The target is a DUF3630 domain-containing protein: MEIQISETSDWQLFAAIAETLEHGLNGEWAVKADGLDQRYWDLLVEGQTLTLHLEHYLGISLLMPGQGESLEGLSDLGLRAYRLVVPFVR

The starting antibody Fv, with heavy (HC) and light (LC) chains each numbered sequentially: VH: QVQLVQSGAEVKKPGASVKVSCKASGYTFAKHMMHWVRQAPGQGLEWMGYIFAEYGITKYNEKFKGKATMTSDTSASTAYMELSSLRSDDTAVYYCARANLTQMALDYWGQGTTVTVSS VL: DIVMTQSPSTLSASVGDRVTITCKASQSILDFLAWYQQKPGKAPKLLISDASTLESGVPSRFSGSGSGTEFTLTISSLQPDDFATYFCQQLDELPYTFGQGTKLEIK

Modelled complex:
Amino acid sequence: MEIQISETSDWQLFAAIAETLEHGLNGEWAVKADGLDQRYWDLLVEGQTLTLHLEHYLGISLLMPGQGESLEGLSDLGLRAYRLVVPFVR
Amino acid sequence: QVQLVQSGAEVKKPGASVKVSCKASGYTFAKHMMHWVRQAPGQGLEWMGYIFAEYGITKYNEKFKGKATMTSDTSASTAYMELSSLRSDDTAVYYCARANLTQMALDYWGQGTTVTVSS
Amino acid sequence: DIVMTQSPSTLSASVGDRVTITCKASQSILDFLAWYQQKPGKAPKLLISDASTLESGVPSRFSGSGSGTEFTLTISSLQPDDFATYFCQQLDELPYTFGQGTKLEIK
Repeated sequence: MEIQISETSDWQLFAAIAETLEHGLNGEWAVKADGLDQRYWDLLVEGQTLTLHLEHYLGISLLMPGQGESLEGLSDLGLRAYRLVVPFVR
Repeated sequence: QVQLVQSGAEVKKPGASVKVSCKASGYTFAKHMMHWVRQAPGQGLEWMGYIFAEYGITKYNEKFKGKATMTSDTSASTAYMELSSLRSDDTAVYYCARANLTQMALDYWGQGTTVTVSS
Repeated sequence: DIVMTQSPSTLSASVGDRVTITCKASQSILDFLAWYQQKPGKAPKLLISDASTLESGVPSRFSGSGSGTEFTLTISSLQPDDFATYFCQQLDELPYTFGQGTKLEIK
């Protein structure tokens, strides 16, 4: 399941979201793949992976292990992650 | 342990400005969002906005855009809110409040700063 | 803006009573709701986060429940220290609006 957090590709905003997810979920960054106009960072939480994306033309989004198609169908981890990024959603 | 100490009461005339300070101690100031909430005399609570100092992020309630300006000084662990072009209906108590690390509640509040605007 | 409507606006009760305060959101806010207590001349104090999580140091007679659009704050056995005004706040969507408050008075 993918949640768009922002349509802007602001690197400072990405860093704010990344730190908030790491601390709030007590996670560990397993992968930090950076390109010219992209970032794909994988956060390992309780044996599961969340991926924080920054893509220059698309903005910032969070990819979570998929269950259901809507916010009401989020797993416990998905709901906790969504709570943490809500302050940044535009 | 966590403490938010706000600047003292202010009495202003219409058209003036006021800058309220909120000094934080007992935690890493920049790692938490700081919210501002107002309460007019005898009224409820009204959310004004927040500042996330580490990343320089601010969000305002649209009602207060152009009225309020939130800034911070991380080296002094202090948040500021400036109110411009004061009117009598800006008379209120202004609170700073820290968001917890999950961002889902305001867990510590300053004592409030009373701003009175009268001719 | 999400409108938060509390009921009742004023509640009179006696020590030992069980009291319930209701908060209704104009749209689903999942469980992104906090409850605060405010005494005259004092700052609000956080009681409950995430609709039902009791904050450290808050007496166990306080509890919260609900999700979606309807939420309750319950005090199981009212104490003299509990006479105050209570506010809910949604934290799902900017601006993070409060309910209008419920004043709990001694009868």

All structures and outcomes here are computational predictions, not measurements.

## HC E54I

Q: Judge the HC E54I variant: does predicted binding drop?

A: Yes, sharply. HC E54, in CDR-H2, has no stable contact with the target, yet with isoleucine there the antibody cannot be placed reliably. The contacts don't explain the loss, and the starting design remains our reference.

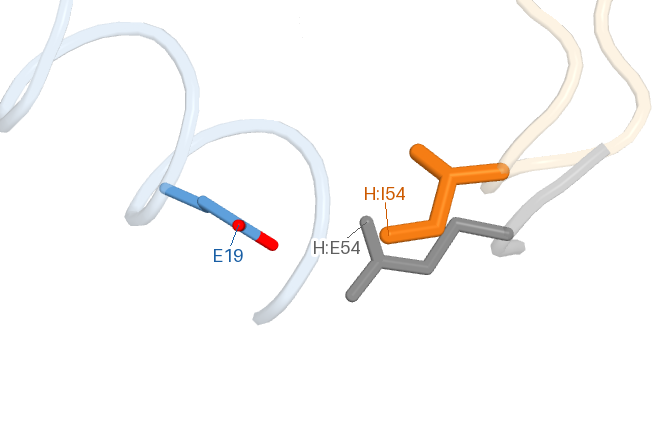
HC E54I near target E19, with the old side chain in gray, the new one in orange and the target in blue. These views use one predicted model apiece and draw its polar contacts as dashes; the text follows the consensus of the predictions, so the two can differ.

## HC I57L

Q: Does HC I57L make the modelled antibody less effective at binding?

A: Yes, far less. HC I57 in CDR-H2 rests against target F88, while the leucine version finds no convincing fit. The two side chains are equal in size, so where they branch may matter.

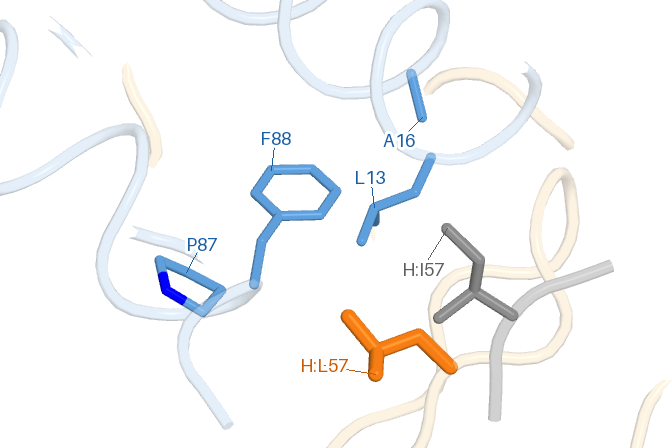
HC I57L with target L13, A16, P87 and F88.

## HC E54K

Q: Is HC E54K expected to increase affinity?

A: Yes, an increase is expected. Where glutamate had no lasting partner, lysine lies against target E19 and forms a salt bridge with it. Offering this acid an opposite charge probably explains the gain. HC K31 gives up its own bridge to E19 and settles on target H23, while HC Q103 picks up target L84 and LC L94 meets target P87. This variant becomes the reference.

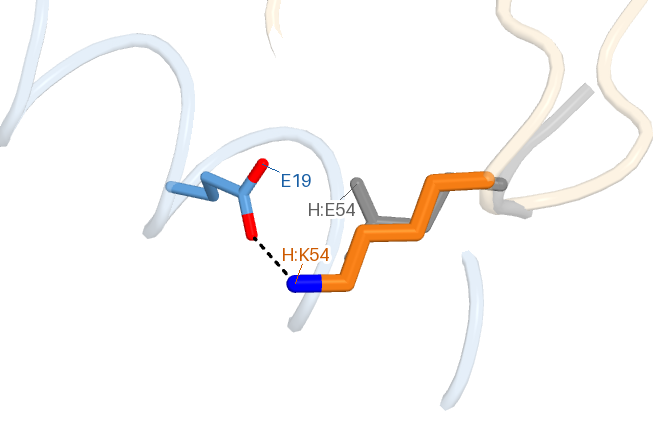
HC E54K beside target E19.

## HC K54S

Q: Say we build in HC K54S. Gain, loss or no real change in predicted binding?

A: A large loss. Short, neutral serine keeps neither the salt bridge nor the packing with target E19, and LC L94 slips off target P87. The position seems to need lysine's reach and charge, so lysine stays.

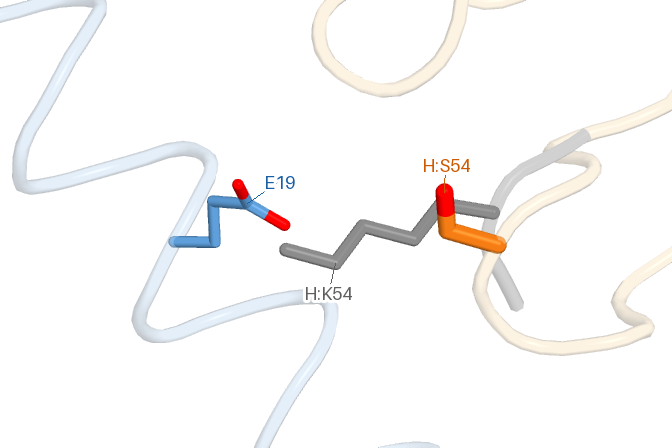
HC K54S beside target E19.

## HC F52W + LC F32L

Q: If the reference acquires HC F52W + LC F32L, which way does computed binding move?

A: Downward. In CDR-H2, tryptophan keeps phenylalanine's contacts with target A16 and F88. In CDR-L1, leucine holds target R83 but loses Y82. Packing also disappears between HC K31, Y50 and Q103 and target H23, P87 and L84, respectively. The larger ring may nudge its neighbors away, but neither swap can be blamed alone, and the pair is set aside.

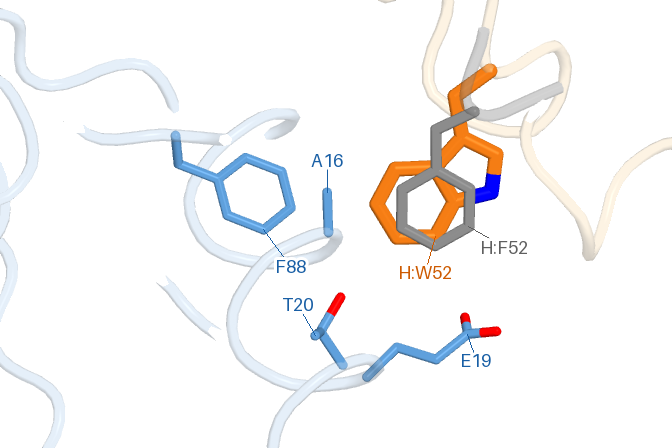
HC F52W with target A16, E19, T20 and F88.

## LC L94Y

Q: Is the antibody predicted to bind worse than the reference after LC L94Y?

A: Yes, worse. Leucine in CDR-L3 sits on target P87, whereas tyrosine only grazes target V89. HC I57 also loses target F88, and new heavy-chain contacts with target Q12, T20 and V86 don't compensate. The more compact leucine probably fits the proline ring better.

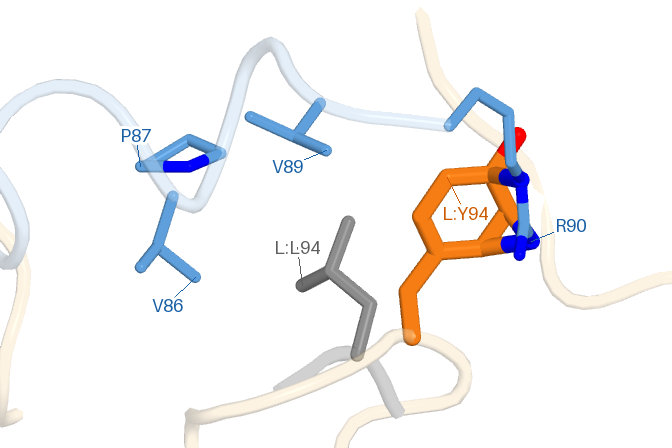
LC L94Y with target V86, P87, V89 and R90.

## HC Y55V + LC S28K

Q: Judge HC Y55V + LC S28K: does modelled binding fall?

A: No, it holds about steady, though the antibody shifts. HC Y55 in CDR-H2 covers target A15, A16 and E19 and hydrogen bonds to E19; valine instead meets target L13 and makes a backbone hydrogen bond to R90. In CDR-L1, lysine loses serine's faint touch on target E72.

HC K54 trades its salt bridge for packing on target Q12, and HC K31 leaves target H23, while HC I57 and K59 reach target R90 and V89. Gains and losses appear to cancel, and the reference is unchanged.

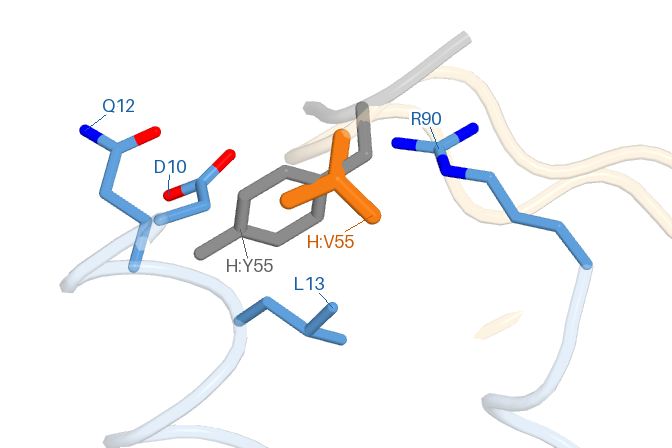
HC Y55V with target D10, Q12, L13 and R90, the old binder overlaid on the new pose.

## HC F52I

Q: Does HC F52I leave the antibody less effective at binding?

A: Yes, it is predicted to be far less effective. Phenylalanine lies against target A16 and F88, and with isoleucine no dependable binding arrangement emerges. Hydrophobicity alone seems insufficient here; a flat aromatic face is probably needed.

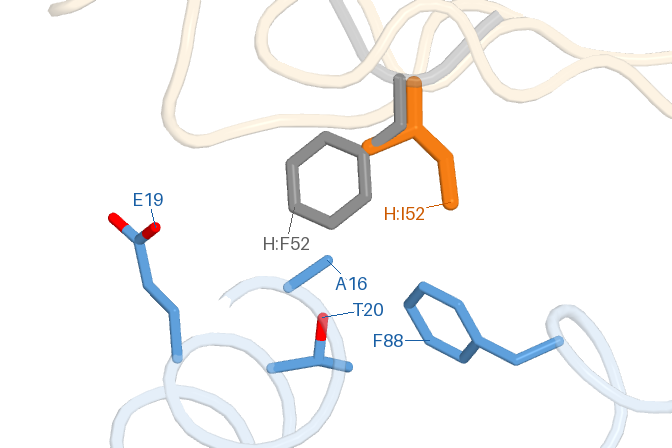
HC F52I with target A16, E19, T20 and F88.

## HC K31Q

Q: Should we expect HC K31Q to raise affinity?

A: No, a steep decrease is expected. HC K31 in CDR-H1 leans on target H23, and with glutamine the whole placement becomes uncertain. Losing lysine's long hydrocarbon stretch may matter, though that contact hardly explains so large a drop.

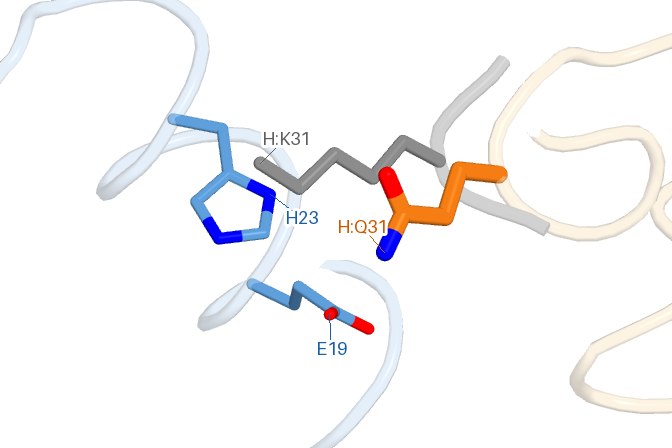
HC K31Q near target E19 and H23.

## HC Y55H

Q: Say we introduce HC Y55H. Gain, loss or no real change?

A: A predicted loss. Histidine keeps tyrosine's contacts with target A15, A16 and E19, hydrogen bond included, and adds a backbone hydrogen bond to target Q12. Elsewhere, HC Q103 gains target T20 and LC L94 loses target P87. The smaller, more polar ring may cover this helix less well, so similar partners need not mean an equal fit.

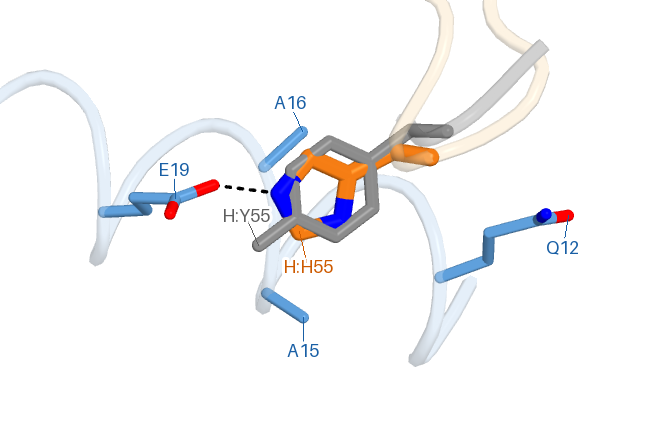
HC Y55H with target Q12, A15, A16 and E19.

## LC D92A

Q: Suppose the reference takes on LC D92A. Where does predicted binding go?

A: Upward. Both aspartate and alanine at this CDR-L3 position merely brush target Y82 and V86, so the contacts offer no clear reason. One possibility is that alanine avoids the cost of stripping water from an unpaired charge beside largely nonpolar residues. The swap joins HC E54K in the reference.

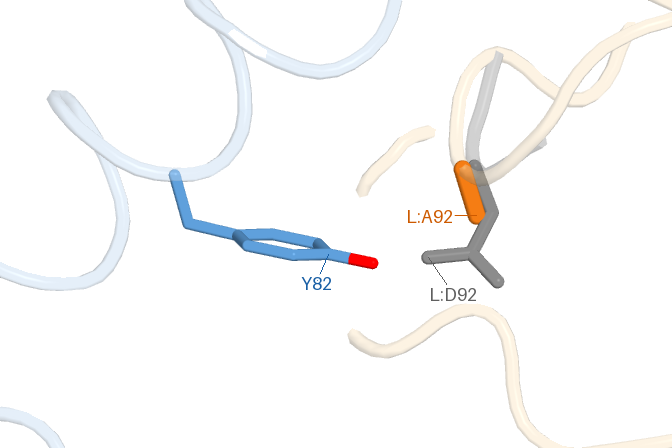
LC D92A beside target Y82.

## HC K54Q + HC Y55T

Q: Does HC K54Q + HC Y55T give a worse modelled binder than the reference?

A: Yes, a worse one. The antibody shifts and both positions leave target E19. Glutamine only skims target D10, Q12 and L13, while threonine rests on L13 and makes a backbone hydrogen bond to target R90. HC I57 gains target V89 and R90, but HC K31, F52 and Q103 lose target H23, A16 and L84.

The shift resembles that of the HC Y55V + LC S28K variant, where HC K54 finds new packing. Glutamine finds little, which may contribute, though the swaps aren't tested separately. Neither is kept.

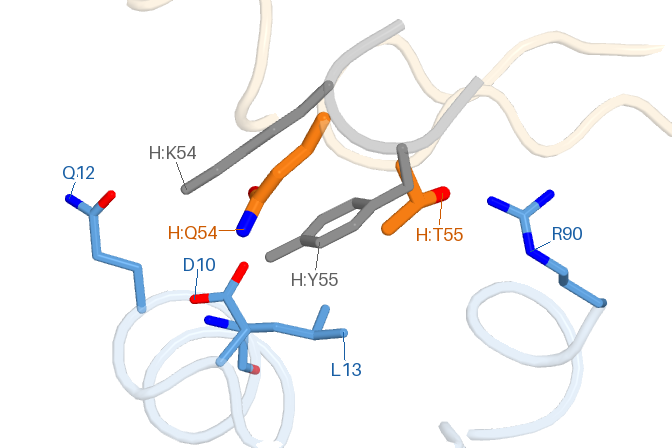
HC K54Q + HC Y55T with target D10, Q12, L13 and R90, the old binder overlaid on the new pose.

## HC Q103S + LC F32L

Q: Judge HC Q103S + LC F32L: does computed binding drop?

A: No, it climbs. In CDR-H3, serine gives up glutamine's packing on target L84 and just grazes R83. In CDR-L1, leucine this time keeps both target Y82 and R83. Around them, HC T102 gains a backbone hydrogen bond to target R83, HC M104 takes over target L84, and LC L30 reaches target L79.

Smaller side chains may let both loops settle closer to this helix. The credit belongs to the pair, and both enter the reference.

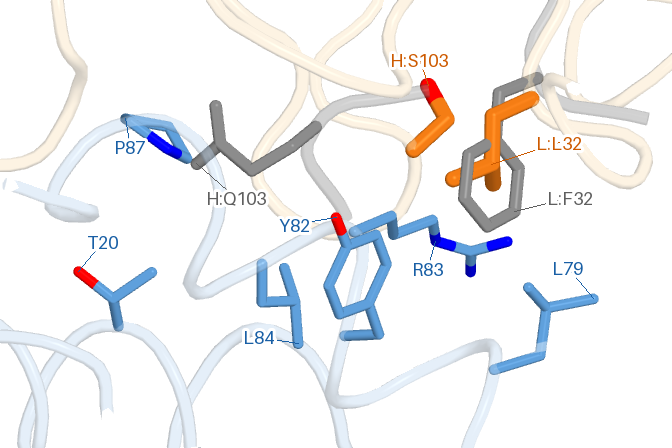
HC Q103S + LC F32L with target T20, L79, Y82, R83, L84 and P87.

## HC L101R + LC Y96W

Q: Does HC L101R + LC Y96W make the antibody less effective at binding?

A: No, it is predicted to be about equally effective. Leucine in CDR-H3 hardly reaches target H23, G24 and L84, whereas arginine forms a salt bridge with target E19 and both packs against and hydrogen bonds to H23. In CDR-L3, the aromatic contact moves from target V86 to P87.

HC K59 gains a hydrogen bond to the backbone of target V89, but HC K31 loses target H23. Arginine may largely duplicate work that HC K31 and K54 already do. Neither swap is carried forward.

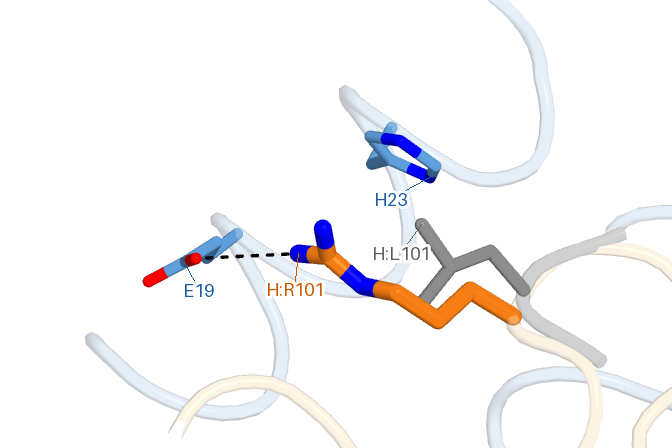
HC L101R near target E19 and H23.

## HC K31Y

Q: Is HC K31Y expected to increase affinity?

A: No, little change is expected. Tyrosine lies against target H23, as lysine does. Given glutamine's result on an earlier reference, packing surface seems to matter more here than charge. The reference keeps lysine.

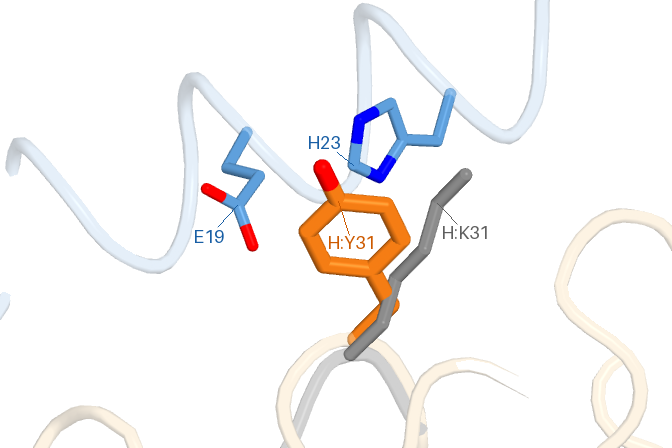
HC K31Y near target E19 and H23.

## What this target wants

The best design carries HC E54K + HC Q103S + LC F32L + LC D92A. It has a confidently modelled interface and is predicted to bind far better than the start.

Its sequence: VH: QVQLVQSGAEVKKPGASVKVSCKASGYTFAKHMMHWVRQAPGQGLEWMGYIFAKYGITKYNEKFKGKATMTSDTSASTAYMELSSLRSDDTAVYYCARANLTSMALDYWGQGTTVTVSS VL: DIVMTQSPSTLSASVGDRVTITCKASQSILDLLAWYQQKPGKAPKLLISDASTLESGVPSRFSGSGSGTEFTLTISSLQPDDFATYFCQQLAELPYTFGQGTKLEIK

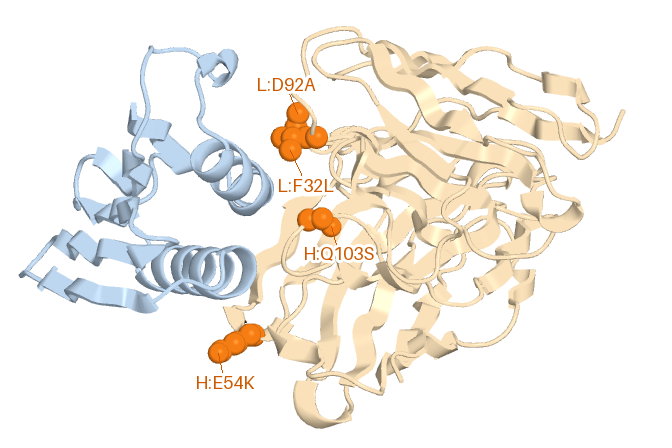
The final complex, with the target in pale blue, the binder in pale orange and side chains that differ from the start as orange spheres.

Along the target helix bearing A16, E19 and H23, the predictions favor lysine at HC 54 for a salt bridge to E19, with tyrosine at HC 55 covering the adjacent surface. Lysine or tyrosine at HC 31 suits target H23.

Around target L13, A16 and V86 to F88, they favor well-shaped hydrophobic side chains: phenylalanine at HC 52, isoleucine at HC 57 and leucine at LC 94. HC M33, HC Y50, HC M104 and LC Y96 complete this patch.

Near target Y82 and R83, they favor smaller, uncharged residues: alanine at LC 92, which in the final model makes a backbone hydrogen bond to Y82, and serine at HC 103 together with leucine at LC 32. LC D50, never varied, supplies a salt bridge to R83.

The predictions argue against isoleucine or serine at HC 54, isoleucine at HC 52, leucine at HC 57, glutamine at HC 31, histidine at HC 55 and tyrosine at LC 94. Even conservative swaps can be costly, and a new contact is best weighed against what its neighbors give up.